Changing a nanobody against an abasic site processing protein

The surface this nanobody covered on a bacterial abasic site processing protein was a patchwork of helix, strand and loop, with many acidic side chains among a few arginines and hydrophobic residues. Every structure, gain, loss and tie described here was computed, not measured.

The target sequence: MCGRYTLRTQLNQVLQQFAAESSSATWEPRYNIAPTQHAPVVLIEEERRVLQTMRWGLIPSWAKEASLGAKMINARGETVAEKPAFRAAFKRRRCLIPADGYYEWRRSGAKKQPYYFHQPDDQPFAMAGLWEEWTGEIKGETHPWRSFTIITTESNDQTGKIHDRMPAILTEEDWDLWLDPEFADKPRLQKMLHPLADEEYFEIDQVSTRVNSPKNDSAECVQVEEG

The starting nanobody: QVQLVESGGGLVQAGGSLRLSCAASGFDNDRGIIRWYRQAPGKEREWVAAIIRSGGYTYYADSVKGRFTISRDNAKNTVYLQMNSLKPEDTAVYYCNVMGGFGKKPGRFYWGQGTQVTVSA

Modelled complex:
Amino acid sequence: MCGRYTLRTQLNQVLQQFAAESSSATWEPRYNIAPTQHAPVVLIEEERRVLQTMRWGLIPSWAKEASLGAKMINARGETVAEKPAFRAAFKRRRCLIPADGYYEWRRSGAKKQPYYFHQPDDQPFAMAGLWEEWTGEIKGETHPWRSFTIITTESNDQTGKIHDRMPAILTEEDWDLWLDPEFADKPRLQKMLHPLADEEYFEIDQVSTRVNSPKNDSAECVQVEEG
Amino acid sequence: QVQLVESGGGLVQAGGSLRLSCAASGFDNDRGIIRWYRQAPGKEREWVAAIIRSGGYTYYADSVKGRFTISRDNAKNTVYLQMNSLKPEDTAVYYCNVMGGFGKKPGRFYWGQGTQVTVSA
């Protein structure tokens, strides 16, 4: 399960690299983005590539309560086109989730050790996502809420040393087709959702268990530990 | 500024062929996608074919696979749609489209004016 990631890249650099316009959202660098928090996503809206912040944990439009979103932080790419929670969004509400790293925990008996996956030079990459709009109440406020899920695949050989799932990483050549709400070729879209072929894409660092608490949101979360 | 001009439409009998052209200018990104769409009277616009500039990959809607071929001529900055074995159901206004503005502007869709294709029974 991909349940923690970073976006410490400044907003203007993210906008340039994703060729997106801002929707006036502000963004401070983050080192420990966790479910139910808001984070930037890139989508096509009104025929423009835009960056907006959305709540992590997709709330299906038919949901009776927002709490259902807590179970929808990931969508398995192998079945996403058919699952009731995701199939409507898969048709027309695809997005990219900018990240410059993500965390996974290796299990070894009773221990869980966090590892940080990032590119050399910490360049941002795009995780495949879906978004949805749901109207309802969250913490006493009723209005339209936008929320997203991160699509996962099986790990490749590199990432599989730590965990059996990874986020679906989209390379730039796929971004336009993935984002296009009018592109309806289901087999081609499904084909994009595969384990990342480049098995040298990431540097993988052991990091301290400080990241285990989502309240710890500082550069110490990505400090390398010899282990 | 991105400018797209379609041409090559016309009247043709069923079973015939036409070749559409989409001449693009103001578009200098080697990673863009050029797409063909069509809109029949009373119907929603539908995607037909796409070509990715980098790598030359092509994609087709199921309704046109095996009959239509999208291609490009980089020297002329032109994308073609070769339409063979045309059917009356292929009658529509055909549009080309690009998500342009790479390099200087955020990604946006740019549309041509359209070219009419009419396939008689």

At the start, the nanobody's CDR1 loop lay against target Asp176, Leu177 and Asp180, while CDR2 reached Leu177 and Arg188. CDR3 made backbone hydrogen bonds with target Ala19, Glu47 and Arg49, and framework residues added contacts around Glu47 and Glu182. Each mutant changed only the nanobody and was built on the running best, initially this design.

The first mutant was Y59Q/R108I. Tyr59 had rested on target Leu177 and hydrogen bonded to Arg188, while Arg108 had formed a salt bridge with target Glu21 and lain against Arg48. The mutant was predicted to bind less avidly than the running best. It could not be placed reliably on the target, and either set of old contacts might have been missed.

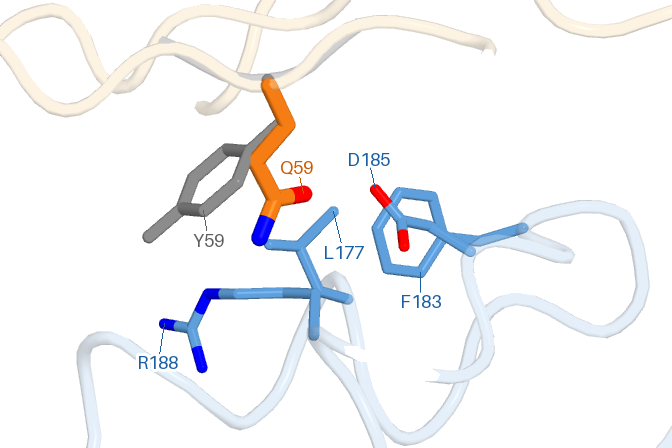
Y59Q laid onto the earlier pose, with the old side chain gray, the new one orange, and target Leu177, Phe183, Asp185 and Arg188 blue. Only one of the repeated predictions is pictured each time, with dashes for its possible hydrogen bonds; some don't hold up in repeat predictions, and the text doesn't count them.

R31G/S54D/R108F changed Arg108 again, along with Arg31, which had grazed target Glu172 and Asp176, and Ser54, which had no steady contact. The changes were neutral for predicted affinity and were not kept. The pose shifted and Phe108 found no lasting partner, suggesting that the bridge to target Glu21 was dispensable.

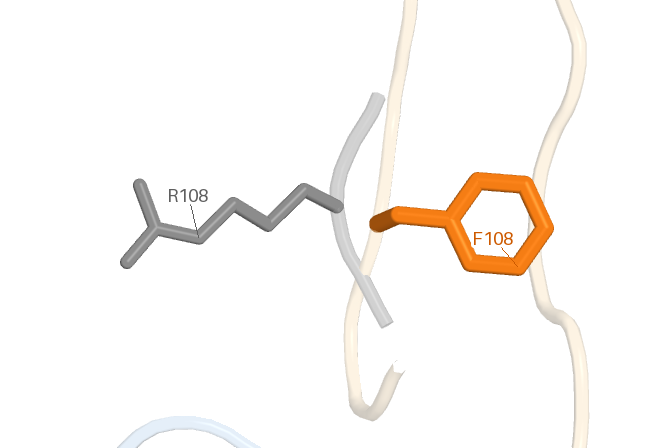
R108F, with the old nanobody laid onto the new pose and no target residue near enough to draw.

In G100A/F102P, Gly100 had made no regular contact and Phe102 had brushed target Arg49 and Asp176. The mutant was expected to associate less readily than the running best. No dependable pose emerged. Both changes restrict the backbone, which may have disturbed the shape of CDR3.

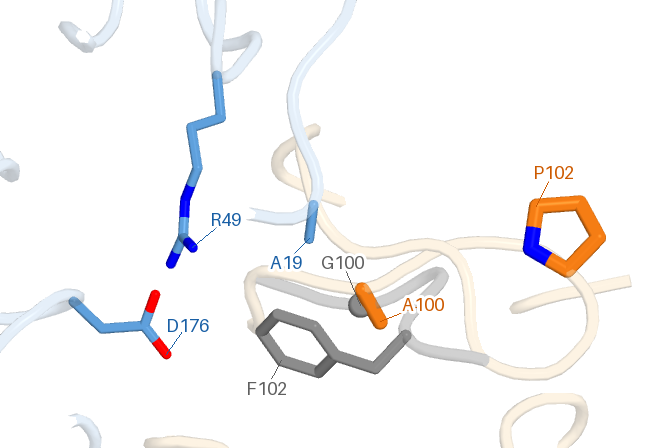
G100A/F102P laid onto the earlier pose, beside target Ala19, Arg49 and Asp176.

R35D/F102R replaced the same phenylalanine and Arg35, the salt bridge partner of target Asp180. Computed binding went down. The structure was uncertain, but an aspartate facing that acidic patch would probably be repelled.

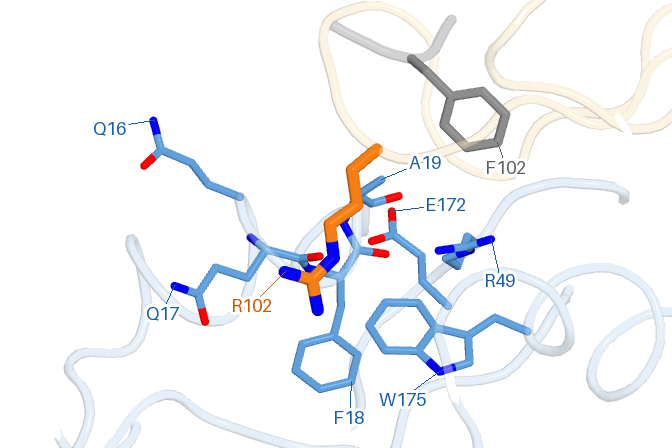
F102R laid onto the earlier pose, near target residues including Ala19, Arg49, Glu172 and Trp175.

P106G/G107A/F109K reworked CDR3. Pro106 had leaned on target Glu21, Gly107 had bonded to the backbone of target Ala19 and Arg49, and Phe109 had lain against target Ile44, Glu47 and Asp180. Predicted affinity improved, and this became the running best.

The backbone bonds survived, Ala107 added contact with target Arg49, and Gly106 only skimmed the surface. Lys109 formed salt bridges with target Asp180 and Glu182, plausibly suiting those acids better than a phenyl ring had, though its share was not isolated. Elsewhere, Arg35 gained a bridge to target Asp176, and Arg108 lost its bridge to target Glu21.

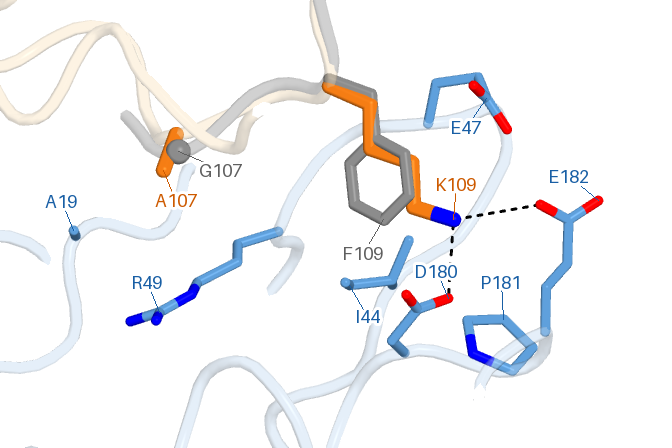
F109K and G107A among target Ala19, Ile44, Glu47, Arg49, Asp180 and Glu182.

Next came I33K/M99K/R108D. Ile33 had sat against target Asp176 and Leu177, Met99 against target Ile44 and Asp176, and Arg108 against target Arg48. The mutant was predicted to bind far less avidly, and its placement was unresolved. Even beside acids, burying lysines where hydrophobic side chains had fitted may have been costly.

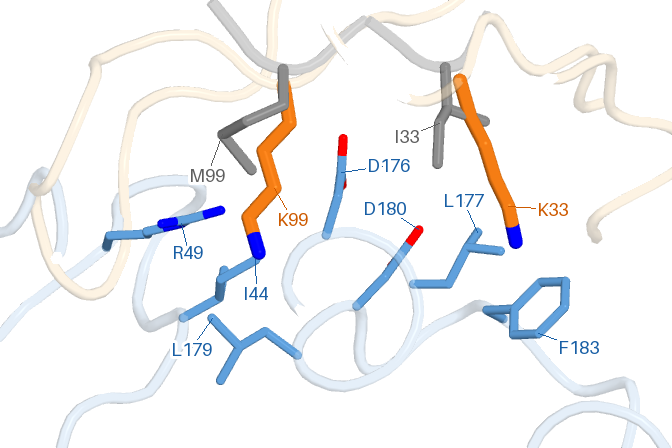
I33K and M99K laid onto the earlier pose, near target Ile44, Arg49, Asp176, Leu177 and Asp180.

G106P/K109Y replaced the glycine skimming target Ala19, Ala20 and Glu21, and the lysine bridging to Asp180 and Glu182. The changes reduced modelled affinity. There was no trustworthy pose, but an uncharged tyrosine could not have kept those salt bridges.

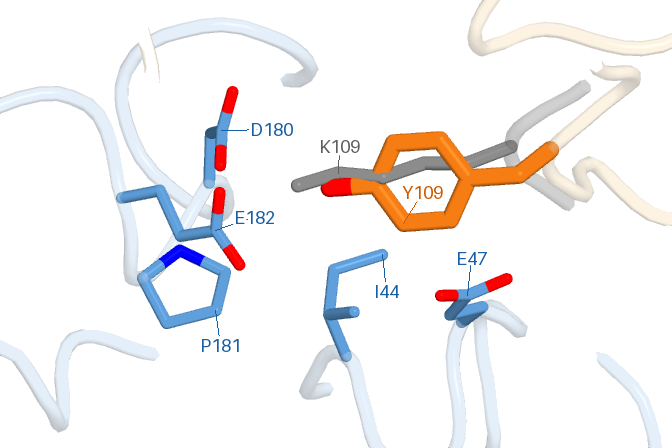
K109Y beside target Ile44, Glu47, Asp180, Pro181 and Glu182.

In R35N/Y59W, Arg35 had paired with target Asp176 and Asp180, and Tyr59 had met target Leu177 and Arg188. The mutant was expected to associate less readily. Its contacts could not be established, though losing the positive charge at position 35 was again a plausible cause.

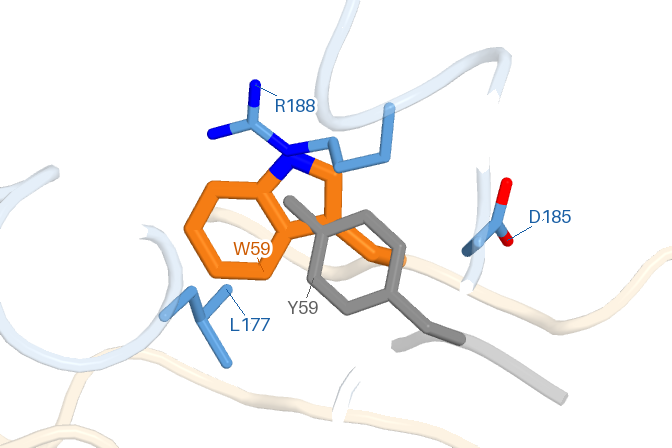
Y59W beside target Leu177, Asp185 and Arg188.

I34M/R35K changed that same bridging arginine and its neighbour Ile34, which had no steady hold on the target. Computed binding went up, and both changes were carried forward. Lys35 kept the bridges to target Asp176 and Asp180, while Met34 made no lasting contact. The contacts did not explain the gain.

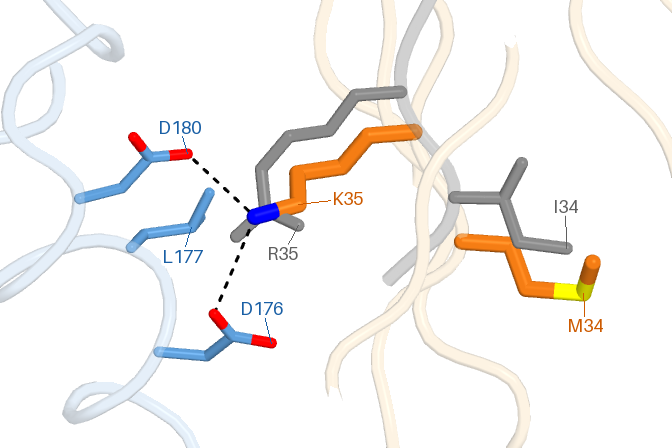
I34M/R35K with target Asp176, Leu177 and Asp180.

In D30S/A107M, Asp30 had lacked a regular partner, while Ala107 had been held against target Ala19 and Arg49 by backbone bonds. Predicted affinity declined sharply. No reliable structure resulted, but methionine may have been too bulky where the backbones ran so close.

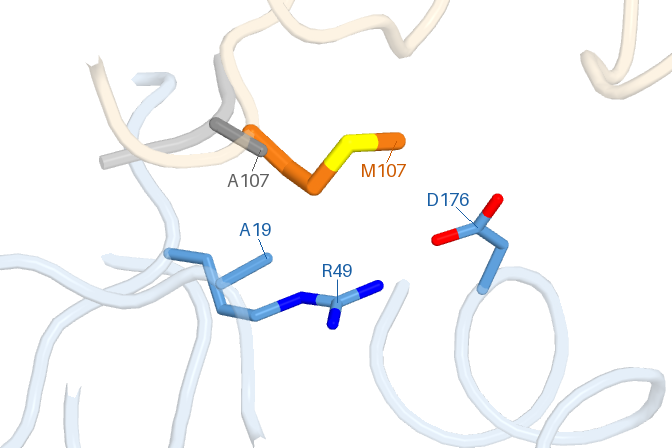
A107M beside target Ala19, Arg49 and Asp176.

K35R/F102S/G106A altered the lysine paired with target Asp176 and Asp180, the phenylalanine now resting on target Ala19, and the glycine nearby. The mutant was predicted to bind far less avidly, with no settled pose. Arginine had served at position 35 before, so the CDR3 changes may have contributed much of the loss.

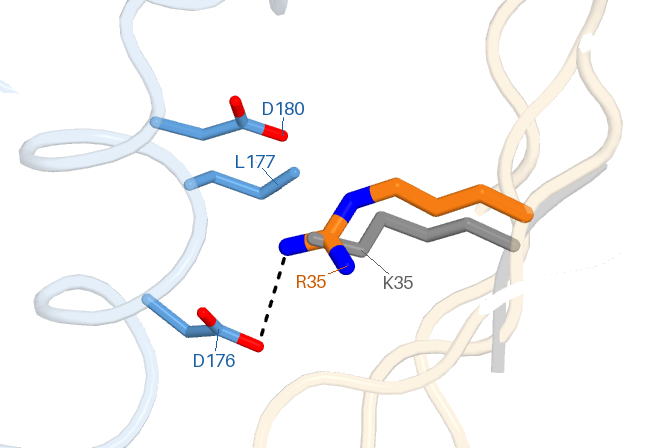
K35R facing target Asp176, Leu177 and Asp180.

G106S/K109F returned to the glycine grazing target Ala19 to Glu21 and the lysine paired with Asp180 and Glu182. The changes greatly reduced modelled affinity. Ser106 settled against target Ala20 and Glu21, and Phe109 regained its original contacts. That packing apparently could not make up for the lost salt bridges, the lost flexibility of glycine, or both.

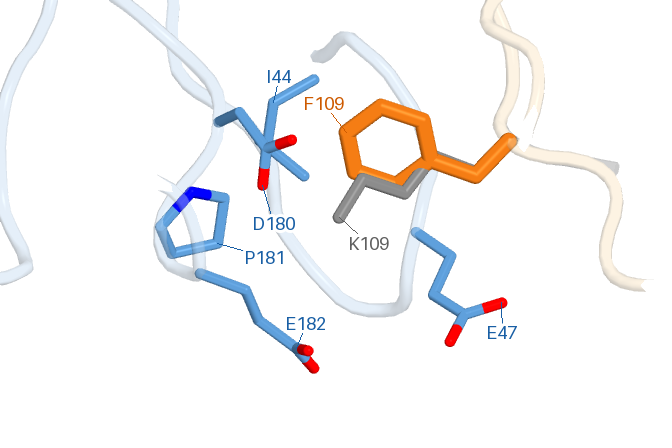
K109F beside target Ile44, Glu47, Asp180, Pro181 and Glu182.

In Y57S/F102Y, Tyr57 had made no steady contact and Phe102 had touched target Ala19. The mutant was expected to associate about as readily as the running best, which stayed in place. Tyr102 hydrogen bonded to target Asp176 while Lys35 lost its bridge to that residue, perhaps an even trade.

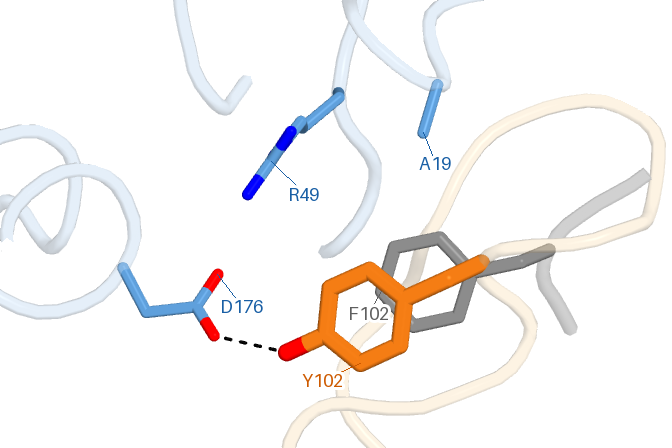
F102Y near target Ala19, Arg49 and Asp176.

G55D/K104G changed Gly55 in CDR2 and Lys104 in CDR3, neither in regular contact with the target. Computed binding went up a great deal, making this the running best.

Neither new residue held the target, but the pose shifted. The nanobody's Gly32 gained a backbone hydrogen bond to target Asp176, Ile33 traded target Leu177 for Asp180, and Lys35 traded target Asp176 for Glu182. Its Tyr37 lost a hydrogen bond to target Asp180. The changes may have acted indirectly through loop shape, and neither could be credited alone.

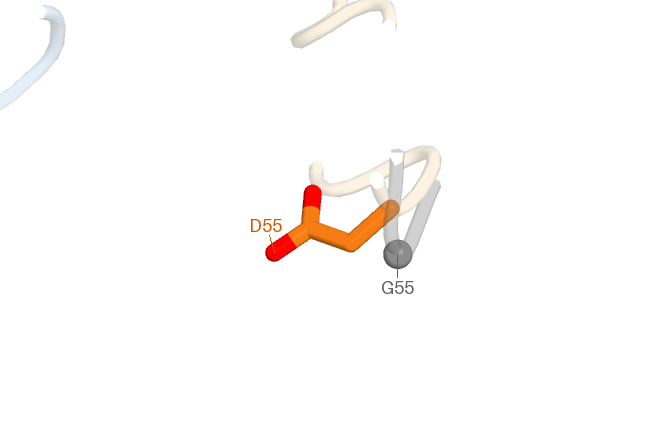
G55D, with the old nanobody laid onto the new pose and no target residue near enough to draw.

G32Y/G106P replaced the glycine newly bonded to target Asp176 and the one skimming Ala19 to Glu21. Predicted affinity declined steeply. Tyr32 only brushed target Asp176, Pro106 pressed on target Ala20 and Glu21, and the nanobody's Ile33 and Met99 lost some packing. One or both glycines probably helped the loops seat closely.

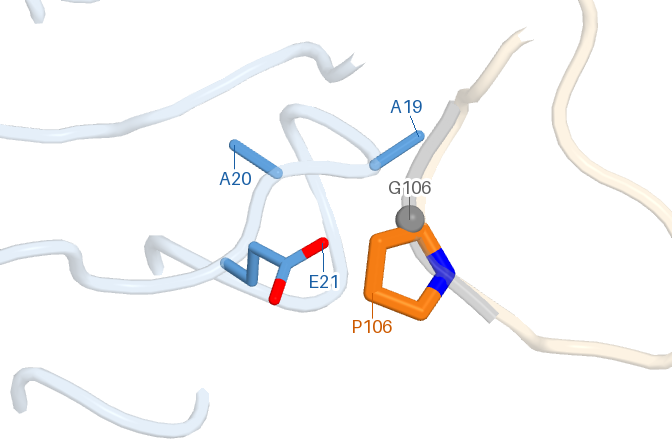
G106P beside target Ala19, Ala20 and Glu21.

In I33T/G101S, Ile33 had lain across target Asp176 and Asp180, while Gly101 had no lasting partner. The mutant was predicted to bind far less avidly. Thr33 scarcely reached target Asp176, Ser101 grazed target Ala19, and the nanobody's Gly32 lost its backbone bond. The smaller, more polar threonine may have left CDR1 poorly supported.

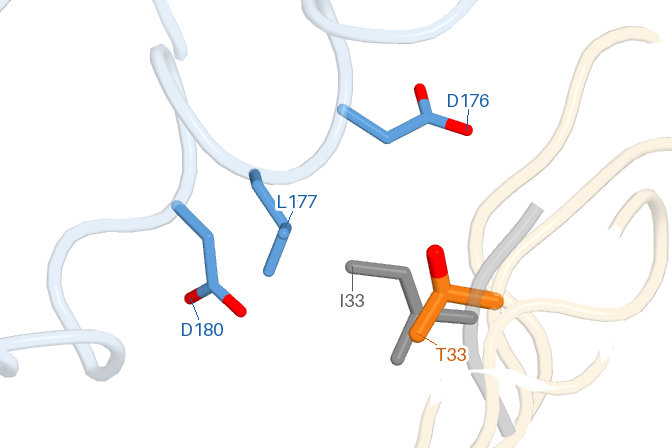
I33T with target Asp176, Leu177 and Asp180.

For Y57D/K109Y, the shifted pose had placed Tyr57 on target Leu177 and Phe183, while Lys109 held target Glu47 by packing and a backbone bond. The changes reduced modelled affinity. Asp57 formed a salt bridge with target Arg188, and Tyr109 kept the hold on target Glu47, touched Ile44 and hydrogen bonded to Asp180. But the nanobody's Ile33, Lys35 and Trp47 lost contacts, which, together with the missing ring at 57, may have outweighed those gains.

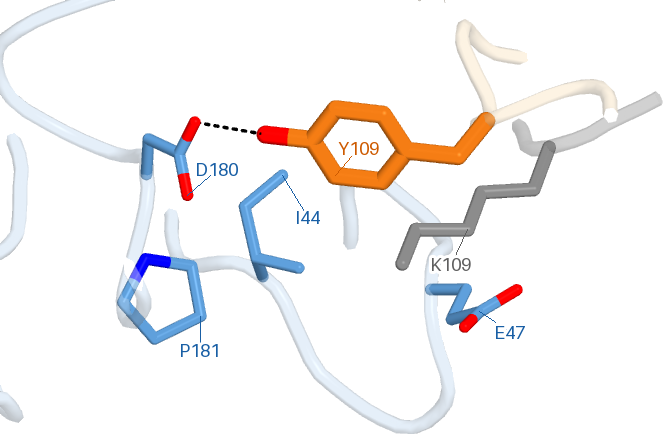
K109Y among target Ile44, Glu47, Asp180 and Pro181.

The best design overall carried I34M/R35K/G55D/K104G/P106G/G107A/F109K. It was predicted to bind far better than the start, with a confidently modelled interface.

Its sequence: QVQLVESGGGLVQAGGSLRLSCAASGFDNDRGIMKWYRQAPGKEREWVAAIIRSDGYTYYADSVKGRFTISRDNAKNTVYLQMNSLKPEDTAVYYCNVMGGFGGKGARKYWGQGTQVTVSA

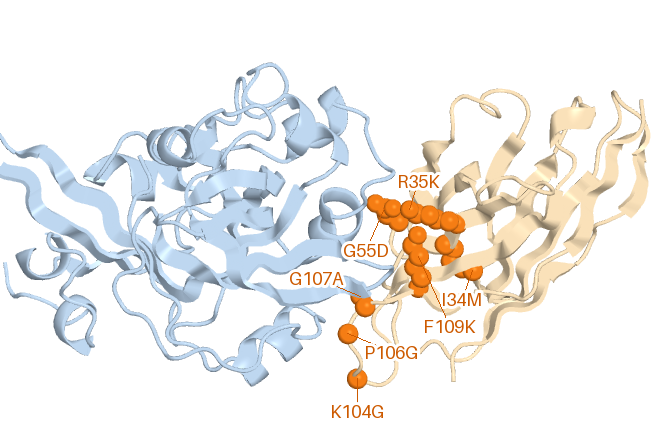
The whole final complex, with the target pale blue, the nanobody pale orange, and side chains that differ from the start as orange spheres.

On this target, the predictions favored well-placed positive charge: lysine at nanobody position 35, facing target Asp180 and Glu182, and lysine at 109, although its salt bridges did not persist in the final pose. They favored hydrophobic Ile33 against target Asp176 and Asp180, and Met99 against target Ile44. In the best design, nanobody Tyr57 and Tyr59 covered target Leu177 and Phe183, framework aromatics met target Glu47 and Glu182, and a small Ala107 lay backbone to backbone with target Ala19 and Arg49. Glycine was preferred at nanobody positions 32 and 106, as was the pairing of Asp55 with Gly104 outside the contacts.

The predictions disfavored neutral or acidic residues at 35, lysine at 33 and 99, threonine at 33, bulk at 107 and aromatic rings at 109. Because every mutant combined changes, each of these preferences remains an inference.